# Reading the interface between a minibinder and an OmpA-like domain

The target is an OmpA-like domain-containing protein from unclassified Elusimicrobiota, and the sequence here may represent just one domain of it.

Target sequence: MQKLIVLDDTHFEFDSATLTKEGAKIVIQNIQIPRETPEAKIRIAGYASASGTEEYNQKLSERRAKSVKEILIAGNIAPERLTTIGYGETRPVLFEPMPKHIDSKEARANMRVLFEIIVK

The site consists mainly of two helical stretches and their adjoining loops, where hydrophobic side chains lie among charged ones. A 65-residue minibinder meets this surface with two helices of its own.

Starting binder: MTPRQRRLVARDEGYYALAARAEGEIDHTQEVLGDSRRGRARVARLRRLLKNLVREFEVTRAAYQ

Computed backbone of the complex, before any changes:
Amino acid sequence: MQKLIVLDDTHFEFDSATLTKEGAKIVIQNIQIPRETPEAKIRIAGYASASGTEEYNQKLSERRAKSVKEILIAGNIAPERLTTIGYGETRPVLFEPMPKHIDSKEARANMRVLFEIIVK
Amino acid sequence: MTPRQRRLVARDEGYYALAARAEGEIDHTQEVLGDSRRGRARVARLRRLLKNLVREFEVTRAAYQ
């Protein structure tokens, strides 16, 4: 497993799968990484904070991963190399003692999208 | 940063914003229209637009180098 590219909540529009300008910039600026490893498969994993329902967070995390995938495909990364998965709120990196505080340090750390390059 | 580099960065920021908007429209279209004929057609057009925007950004980055 090699190089992770990390997006956080600030790289998406509020409560949305739509990338901000800054989010799109990160994905586009890093498109060369998957191009330089054409044999590698790439997992795009979406995560969410504990705010909202599990169903909502699952769907949001999936859509956020898909949004990143769309830009990679537009950059000529073969779709068969790309797998999206949404983990919803089930993979926190920090415990959220106050889940309704959507902009807390814990919530921001948990709301992320990761590119994992899997080399066979 | 040179004035030329500043102008290229400003143009790139515009392309990033358009790319983000195009991708957001794909997500929205799939949420609202699903796998309908109109939805698929609109998504295809938006994907072509997004591809062109990413290509324009790559041309701009080559000009930096």
């Amino acid at each position: 497993m090699q190089k992770l590219i990390v997006l956080d909540d600030t790289h998406f529009e509020f409560d949305s799968a739509t990338l901000t300008k800054e989010g799109a910039k990160i994905v586009i600026q890093n498109i060369q990484i998957p191009r330089e490893t054409p044999e590698a498969k790439i997992r795009i994993a979406g995560y969410a904070s504990a705010s909202g329902t599990e169903e909502y967070n699952q769907k949001l995390s999936e859509r956020r991963a898909k949004s990143v995938k769309e830009i990679l495909i537009a950059g000529n990364i073969a779709p068969e190399r790309l797998t999206t998965i949404g983990y919803g709120e089930t993979r926190p990196v920090l415990f959220e003692p106050m889940p309704k505080h959507i902009d807390s340090k814990e919530a921001r750390a948990n709301m992320r999208v990761l590119f994992e390059i899997i080399v066979k | 940063m040179t004035p030329r580099q500043r102008r290229l960065v400003a143009r790139d920021e515009g392309y990033y914003a358009l790319a983000a908007r195009a991708e957001g429209e794909i997500d929205h279209t799939q949420e609202v229209l699903g796998d309908s004929r109109r939805g698929r057609a609109r998504v295809a057009r938006l994907r072509r637009l997004l591809k062109n925007l990413v290509r324009e950004f790559e041309v701009t980055r080559a000009a930096y180098q």

On the target, one stretch presents K21, K25, I28, Q29 and R35, and the other presents R63, K66, S67, E70, I71 and A74. The binder's first helix touches them with residues from E13 to E31, and its second with residues from R47 to E58.

All structures here are computer models, and the effects on binding are predicted from them rather than measured. Each mutant is compared with its parent, the best design up to that point.

## The face of the first helix

What happens when Y16E replaces an aromatic ring on the binder's first helix with an acidic side chain?

Result: Predicted binding is far weaker. In the parent, Y16 lies against target K25 and I28 and forms a hydrogen bond with Q29. The mutant cannot be placed reliably on the target, so its contacts are unknown. Glutamate might seem a good partner for a lysine, but it probably cannot replace the broad packing surface of the ring. Y16 stays.

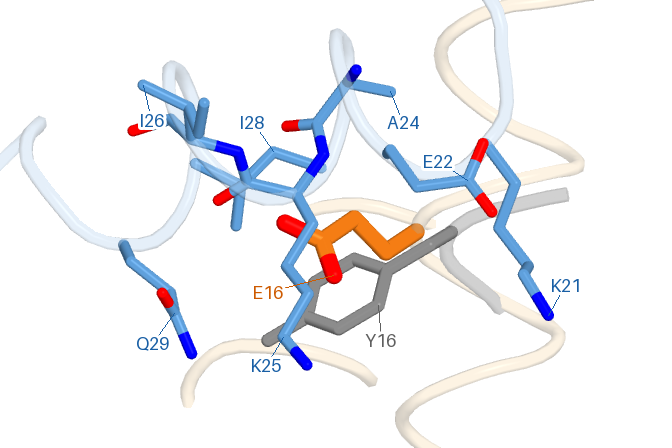
Y16E laid onto the parent's pose near target K25, I28 and Q29, with the old side chain gray, the new one orange and target residues blue. Dashes in these pictures mark polar contacts in a single prediction; the text counts only contacts that most of the models share.

How does the binder respond to E23R, a charge reversal farther along the same helix?

Result: This mutant is much less likely to bind, by the model, and is set aside. The parent's E23 hydrogen bonds to target S67 and rests against both S67 and I71. No dependable arrangement emerges with arginine. One plausible reading is that its long, positive side chain is hard to accommodate so close to the target helix.

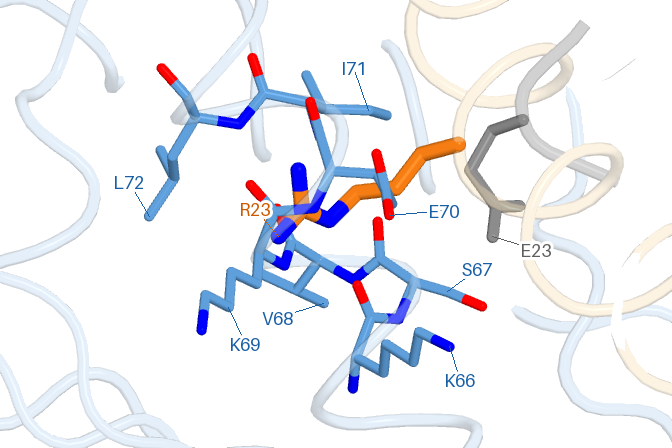
E23R superimposed on the parent's pose, beside target K66, S67, E70 and I71.

What follows from E13G, which removes a side chain from the first helix?

Result: The substitution is predicted to impair binding, so E13 is retained. This glutamate forms salt bridges with target K21 and K25, which glycine cannot do, and the mutant's position on the target is uncertain. Lost charge pairing is a likely cause, although glycine's flexibility could also loosen the helix.

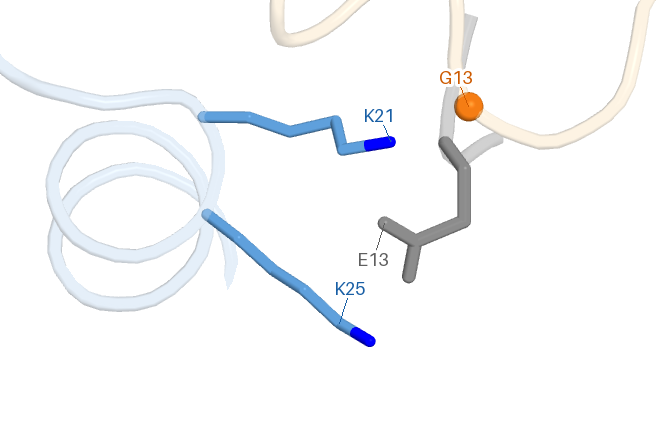
E13G with target K21 and K25.

How does a small, branched hydrophobic residue fare at binder position 23, in E23V?

Result: The modelled interface improves greatly. Valine gives up the hydrogen bond to target S67 but nestles against S67, E70 and I71. Elsewhere, binder Y16 gains contact with target K21 and binder A20 with target L19, while hydrogen bonds from binder Q30 to target K66 and binder K51 to target N76 drop out.

Taken with E23R, this suggests that the spot suits a compact nonpolar group better than a long side chain of either charge. Burying a charge means stripping away water, a cost that valine avoids. The E23V mutant becomes the parent.

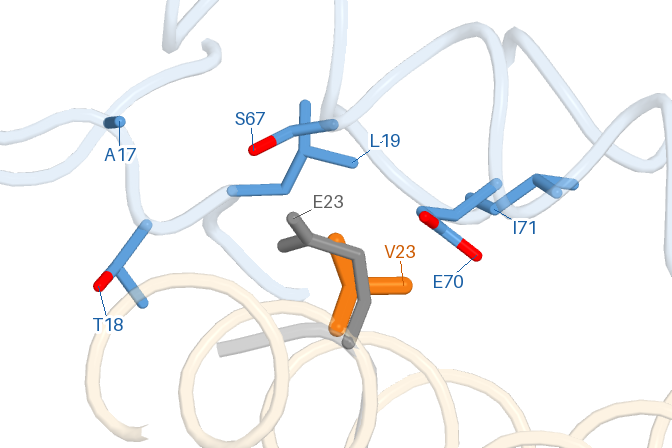
E23V among target L19, S67, E70 and I71.

## Charged positions around the rim

What is the effect of E58Q, which neutralizes a charge on the binder's second helix?

Result: Predicted binding is about the same. The salt bridge from E58 to target R35 becomes a hydrogen bond from glutamine. A neutral polar partner of similar length apparently serves this arginine about as well as an acid. The parent keeps E58.

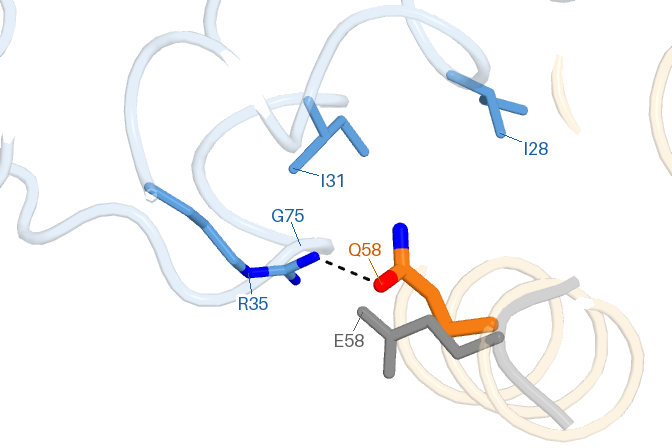
E58Q near target I28, I31, R35 and G75.

Where does D12E lead, lengthening an acidic side chain on the first helix by one carbon?

Result: It is predicted to boost binding, and E12 is carried forward. Neither residue makes a lasting contact with the target, so the contacts do not explain the gain. Glutamate generally favors helices more than aspartate does, and it may steady the segment bearing binder E13 and Y16.

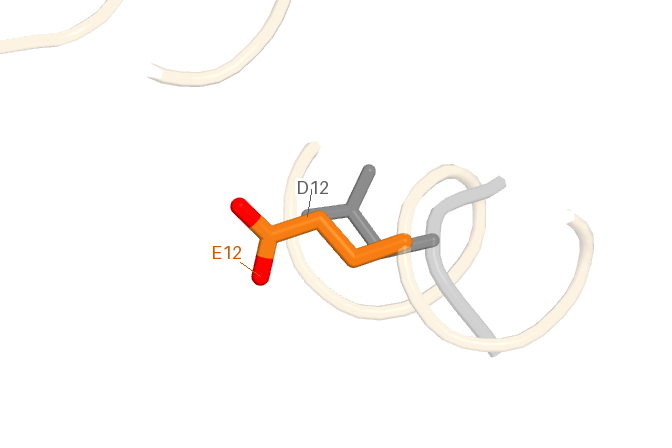
D12E on the binder, with no target residue near enough to be drawn.

What does the model make of E31R, a charge reversal toward the far end of the first helix?

Result: The mutant is about as likely to bind as its parent, by the model, and is not adopted. E31 both leans on target R63 and forms a salt bridge with it. Arginine preserves the packing but brings two positive charges together. That this is tolerated suggests the salt bridge contributes little, perhaps because water screens the charges.

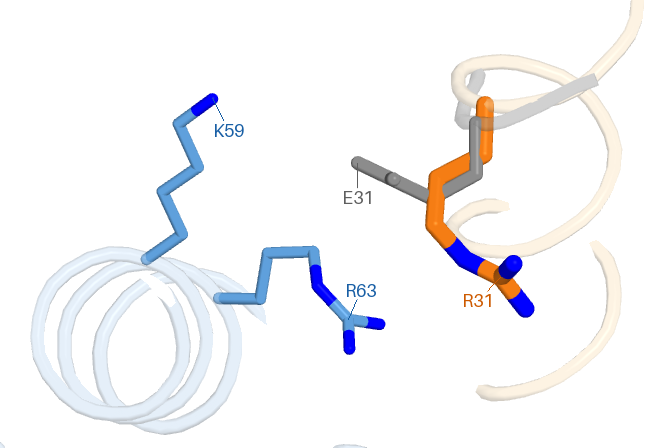
E31R beside target K59 and R63.

## Packing along both helices

What comes of A20F, which puts a large ring in place of a methyl group on the first helix?

Result: The modelled interface deteriorates sharply. A20 sits against target L19, whereas phenylalanine meets T20 and K21 instead, and binder A17 loses its contact with target K21. The ring probably needs more room than this close approach to the target loop allows. Alanine remains.

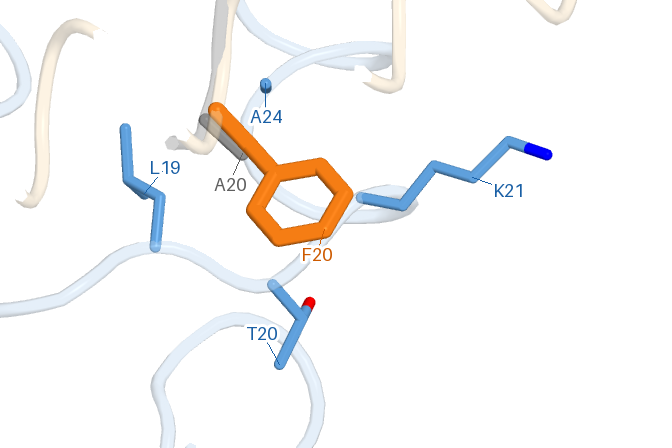
A20F with target L19, T20, K21 and A24.

How does binder position 31 take a nonpolar residue, in E31L?

Result: The modelled interface is neither better nor worse to any clear degree. Leucine still lies along target R63, without the salt bridge. Acidic, basic and nonpolar residues all maintain this packing and fare alike, so charge seems unimportant here. The parent is unchanged.

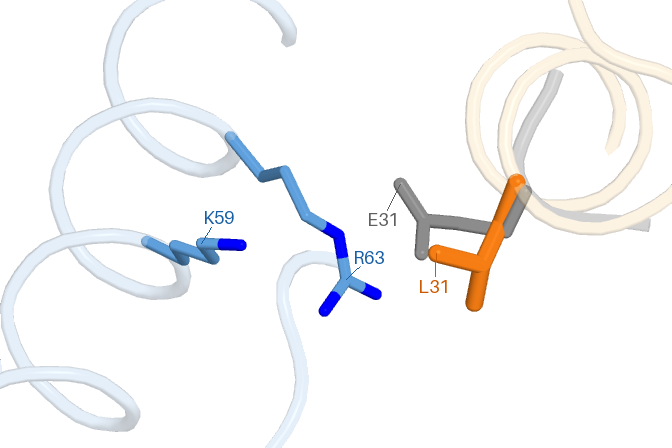
E31L next to target K59 and R63.

What happens when R47Y trades a positive charge for an aromatic ring on the second helix?

Result: The trade is predicted to diminish binding severely, and R47 stays. Arginine forms a salt bridge with target E70. Tyrosine instead presses against E70 and I73, and binder I26 loses its own contact with E70. The new packing apparently cannot make up for the missing charge partner and the disturbance to the first helix.

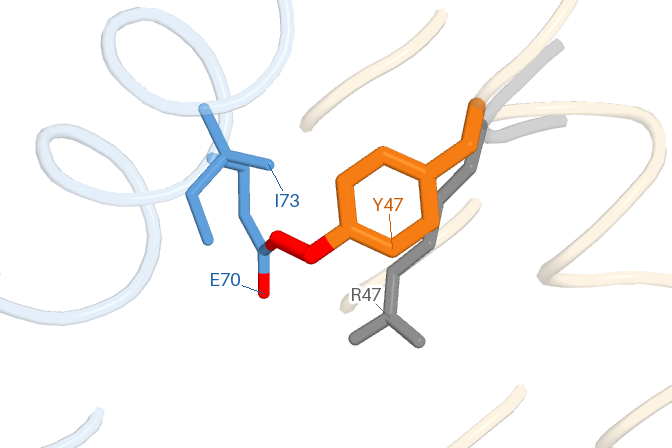
R47Y alongside target E70 and I73.

What does F57A do, cutting a ring on the second helix back to a methyl group?

Result: Predicted binding is stronger. F57 rests on target I28, which alanine only grazes, but other residues shift their contacts. Binder V54 now reaches I28, and binder Y16 and R61 both settle against target Q29. In exchange, V54 leaves target A74 and binder L50 leaves target I71.

Removing the ring may let the helices seat more comfortably around I28 and Q29. A side chain can therefore touch the target without being the best choice for its position. A57 joins V23 and E12 in the parent.

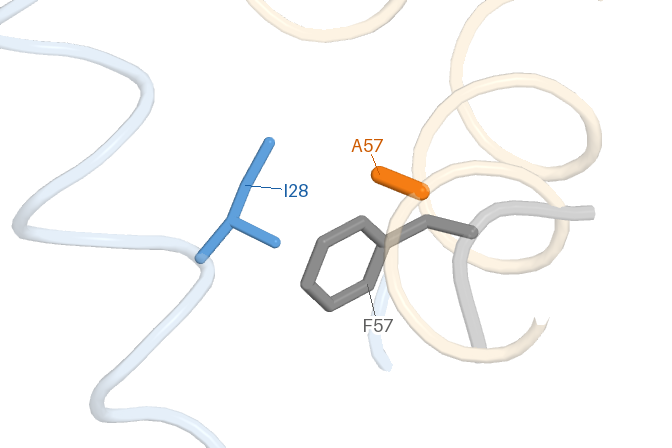
F57A and target I28.

How does E31L fare when it is made in this new parent?

Result: Predicted binding again holds roughly level. As before, leucine keeps the packing against target R63 and gives up the salt bridge. The rearrangement that accompanies F57A does not seem to alter what this end of the interface tolerates, and E31 is left in place.

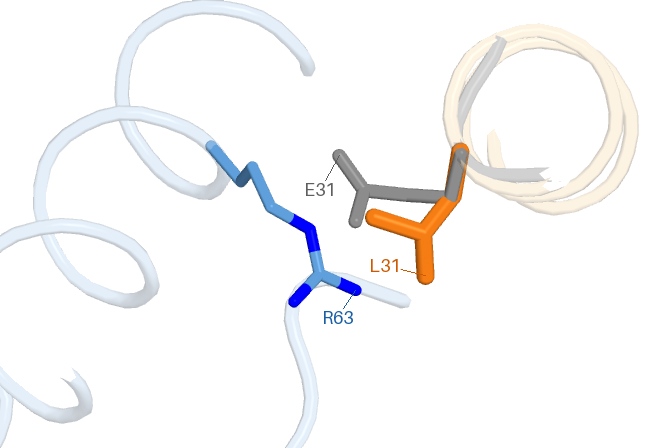
E31L with target R63.

## Around target I28 and along the flanks

What is the effect of A19V, a modest increase in bulk on the binder's first helix?

Result: There is no appreciable change in predicted binding. Alanine only brushes target I28, while valine reaches A24, I28 and I71. The added hydrophobic contact looks attractive but brings no clear benefit, possibly because valine's lower preference for helices offsets it. The parent keeps A19.

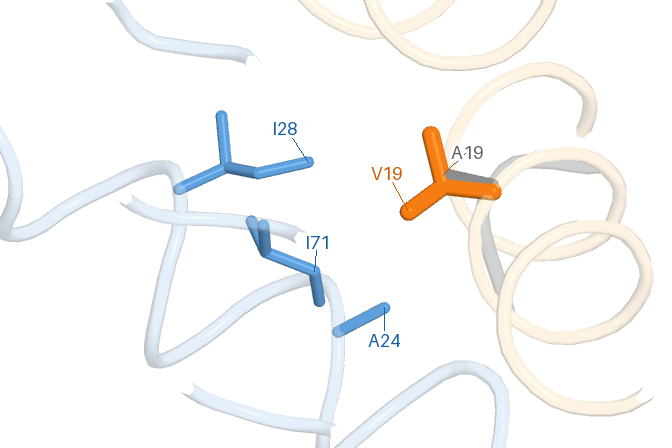
A19V among target A24, I28 and I71.

What follows when E58P places proline in the second helix?

Result: By the model, the mutant is far less likely to bind. The salt bridge to target R35 disappears, and proline has no consistent contact of its own. Binder Y16 and R61 lose their packing against target Q29, while binder V54 regains target A74.

Since glutamine is tolerated here in an earlier parent, losing the charge alone is an unlikely explanation. Proline lacks the backbone NH needed for helical hydrogen bonding and probably distorts the helix, besides offering R35 no polar partner. E58 is retained.

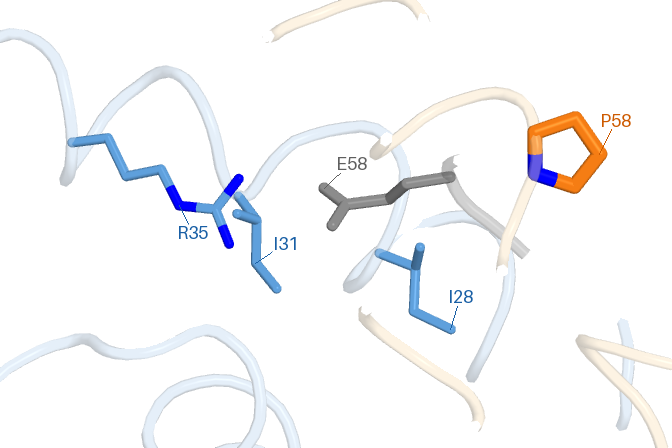
E58P near target I28, I31 and R35.

How does the binder respond to R61K, an exchange of basic residues on the second helix?

Result: The modelled interface is about as good as before. R61 lies against target Q29, whereas lysine scarcely reaches it, which suggests that this contact contributes little by itself. The substitution is not carried forward.

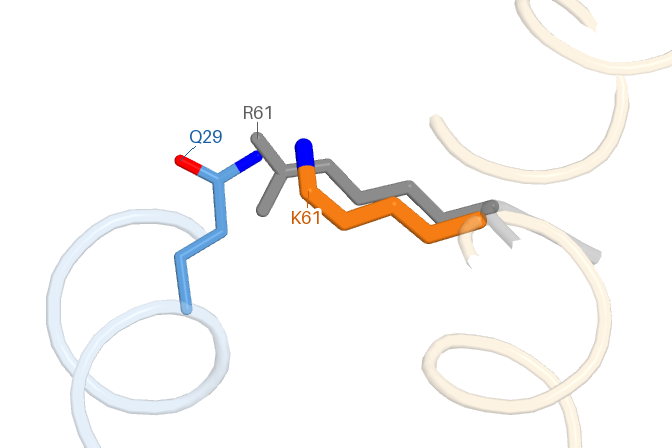
R61K beside target Q29.

What comes of Q30R, which adds a positive charge to the first helix?

Result: Predicted binding stays much the same, and Q30 is kept. In the current parent, Q30 once more hydrogen bonds to target K66. Arginine forms a salt bridge with target E70 instead, while binder V23 loses its contact with E70. The gain and the losses may roughly cancel.

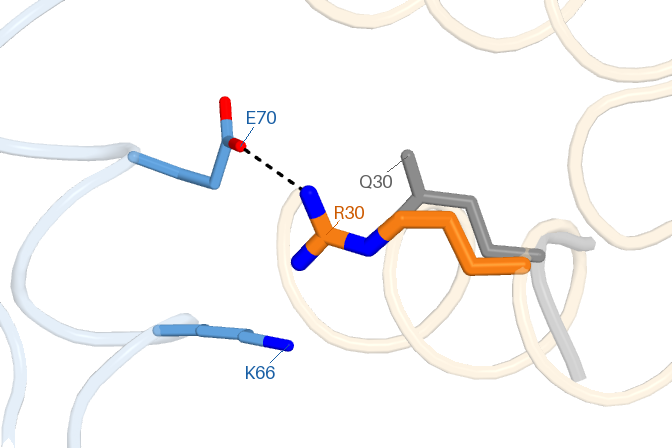
Q30R with target K66 and E70.

## The interface as a whole

The best design of the series carries D12E, E23V and F57A, and its predicted binding is far stronger than that of the starting binder. Its complex is modelled with confidence.

Final binder: MTPRQRRLVAREEGYYALAARAVGEIDHTQEVLGDSRRGRARVARLRRLLKNLVREAEVTRAAYQ

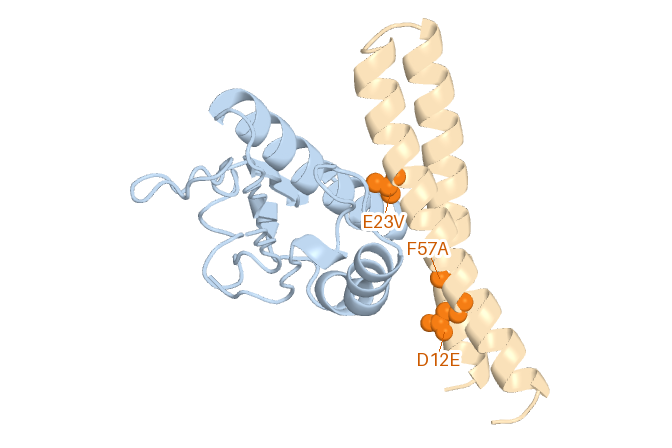
The whole final complex, with the target pale blue, the binder pale orange and the side chains that differ from the start as orange spheres.

On the binder's first helix, the predictions favor an acid at position 13 to pair with target K21 and K25, and tyrosine at 16 to cover target K25, I28 and Q29. They favor a small residue at 20 beside target L19, and a compact hydrophobic one at 23 against target S67, E70 and I71. Glutamate is preferred to aspartate at 12, despite having no steady partner.

On the second helix, they favor arginine at 47 opposite target E70, alanine over phenylalanine at 57 near target I28, and a polar, helix-compatible residue at 58 facing target R35. Binder positions 19, 30, 31 and 61 accept the alternatives tried, with no clear predicted gain.

The changes to avoid, by these predictions, are stripping the side chain from 13, replacing the ring at 16 with an acid, adding a bulky ring at 20, placing a long charged residue at 23, exchanging the charge at 47 for a ring, and putting proline at 58.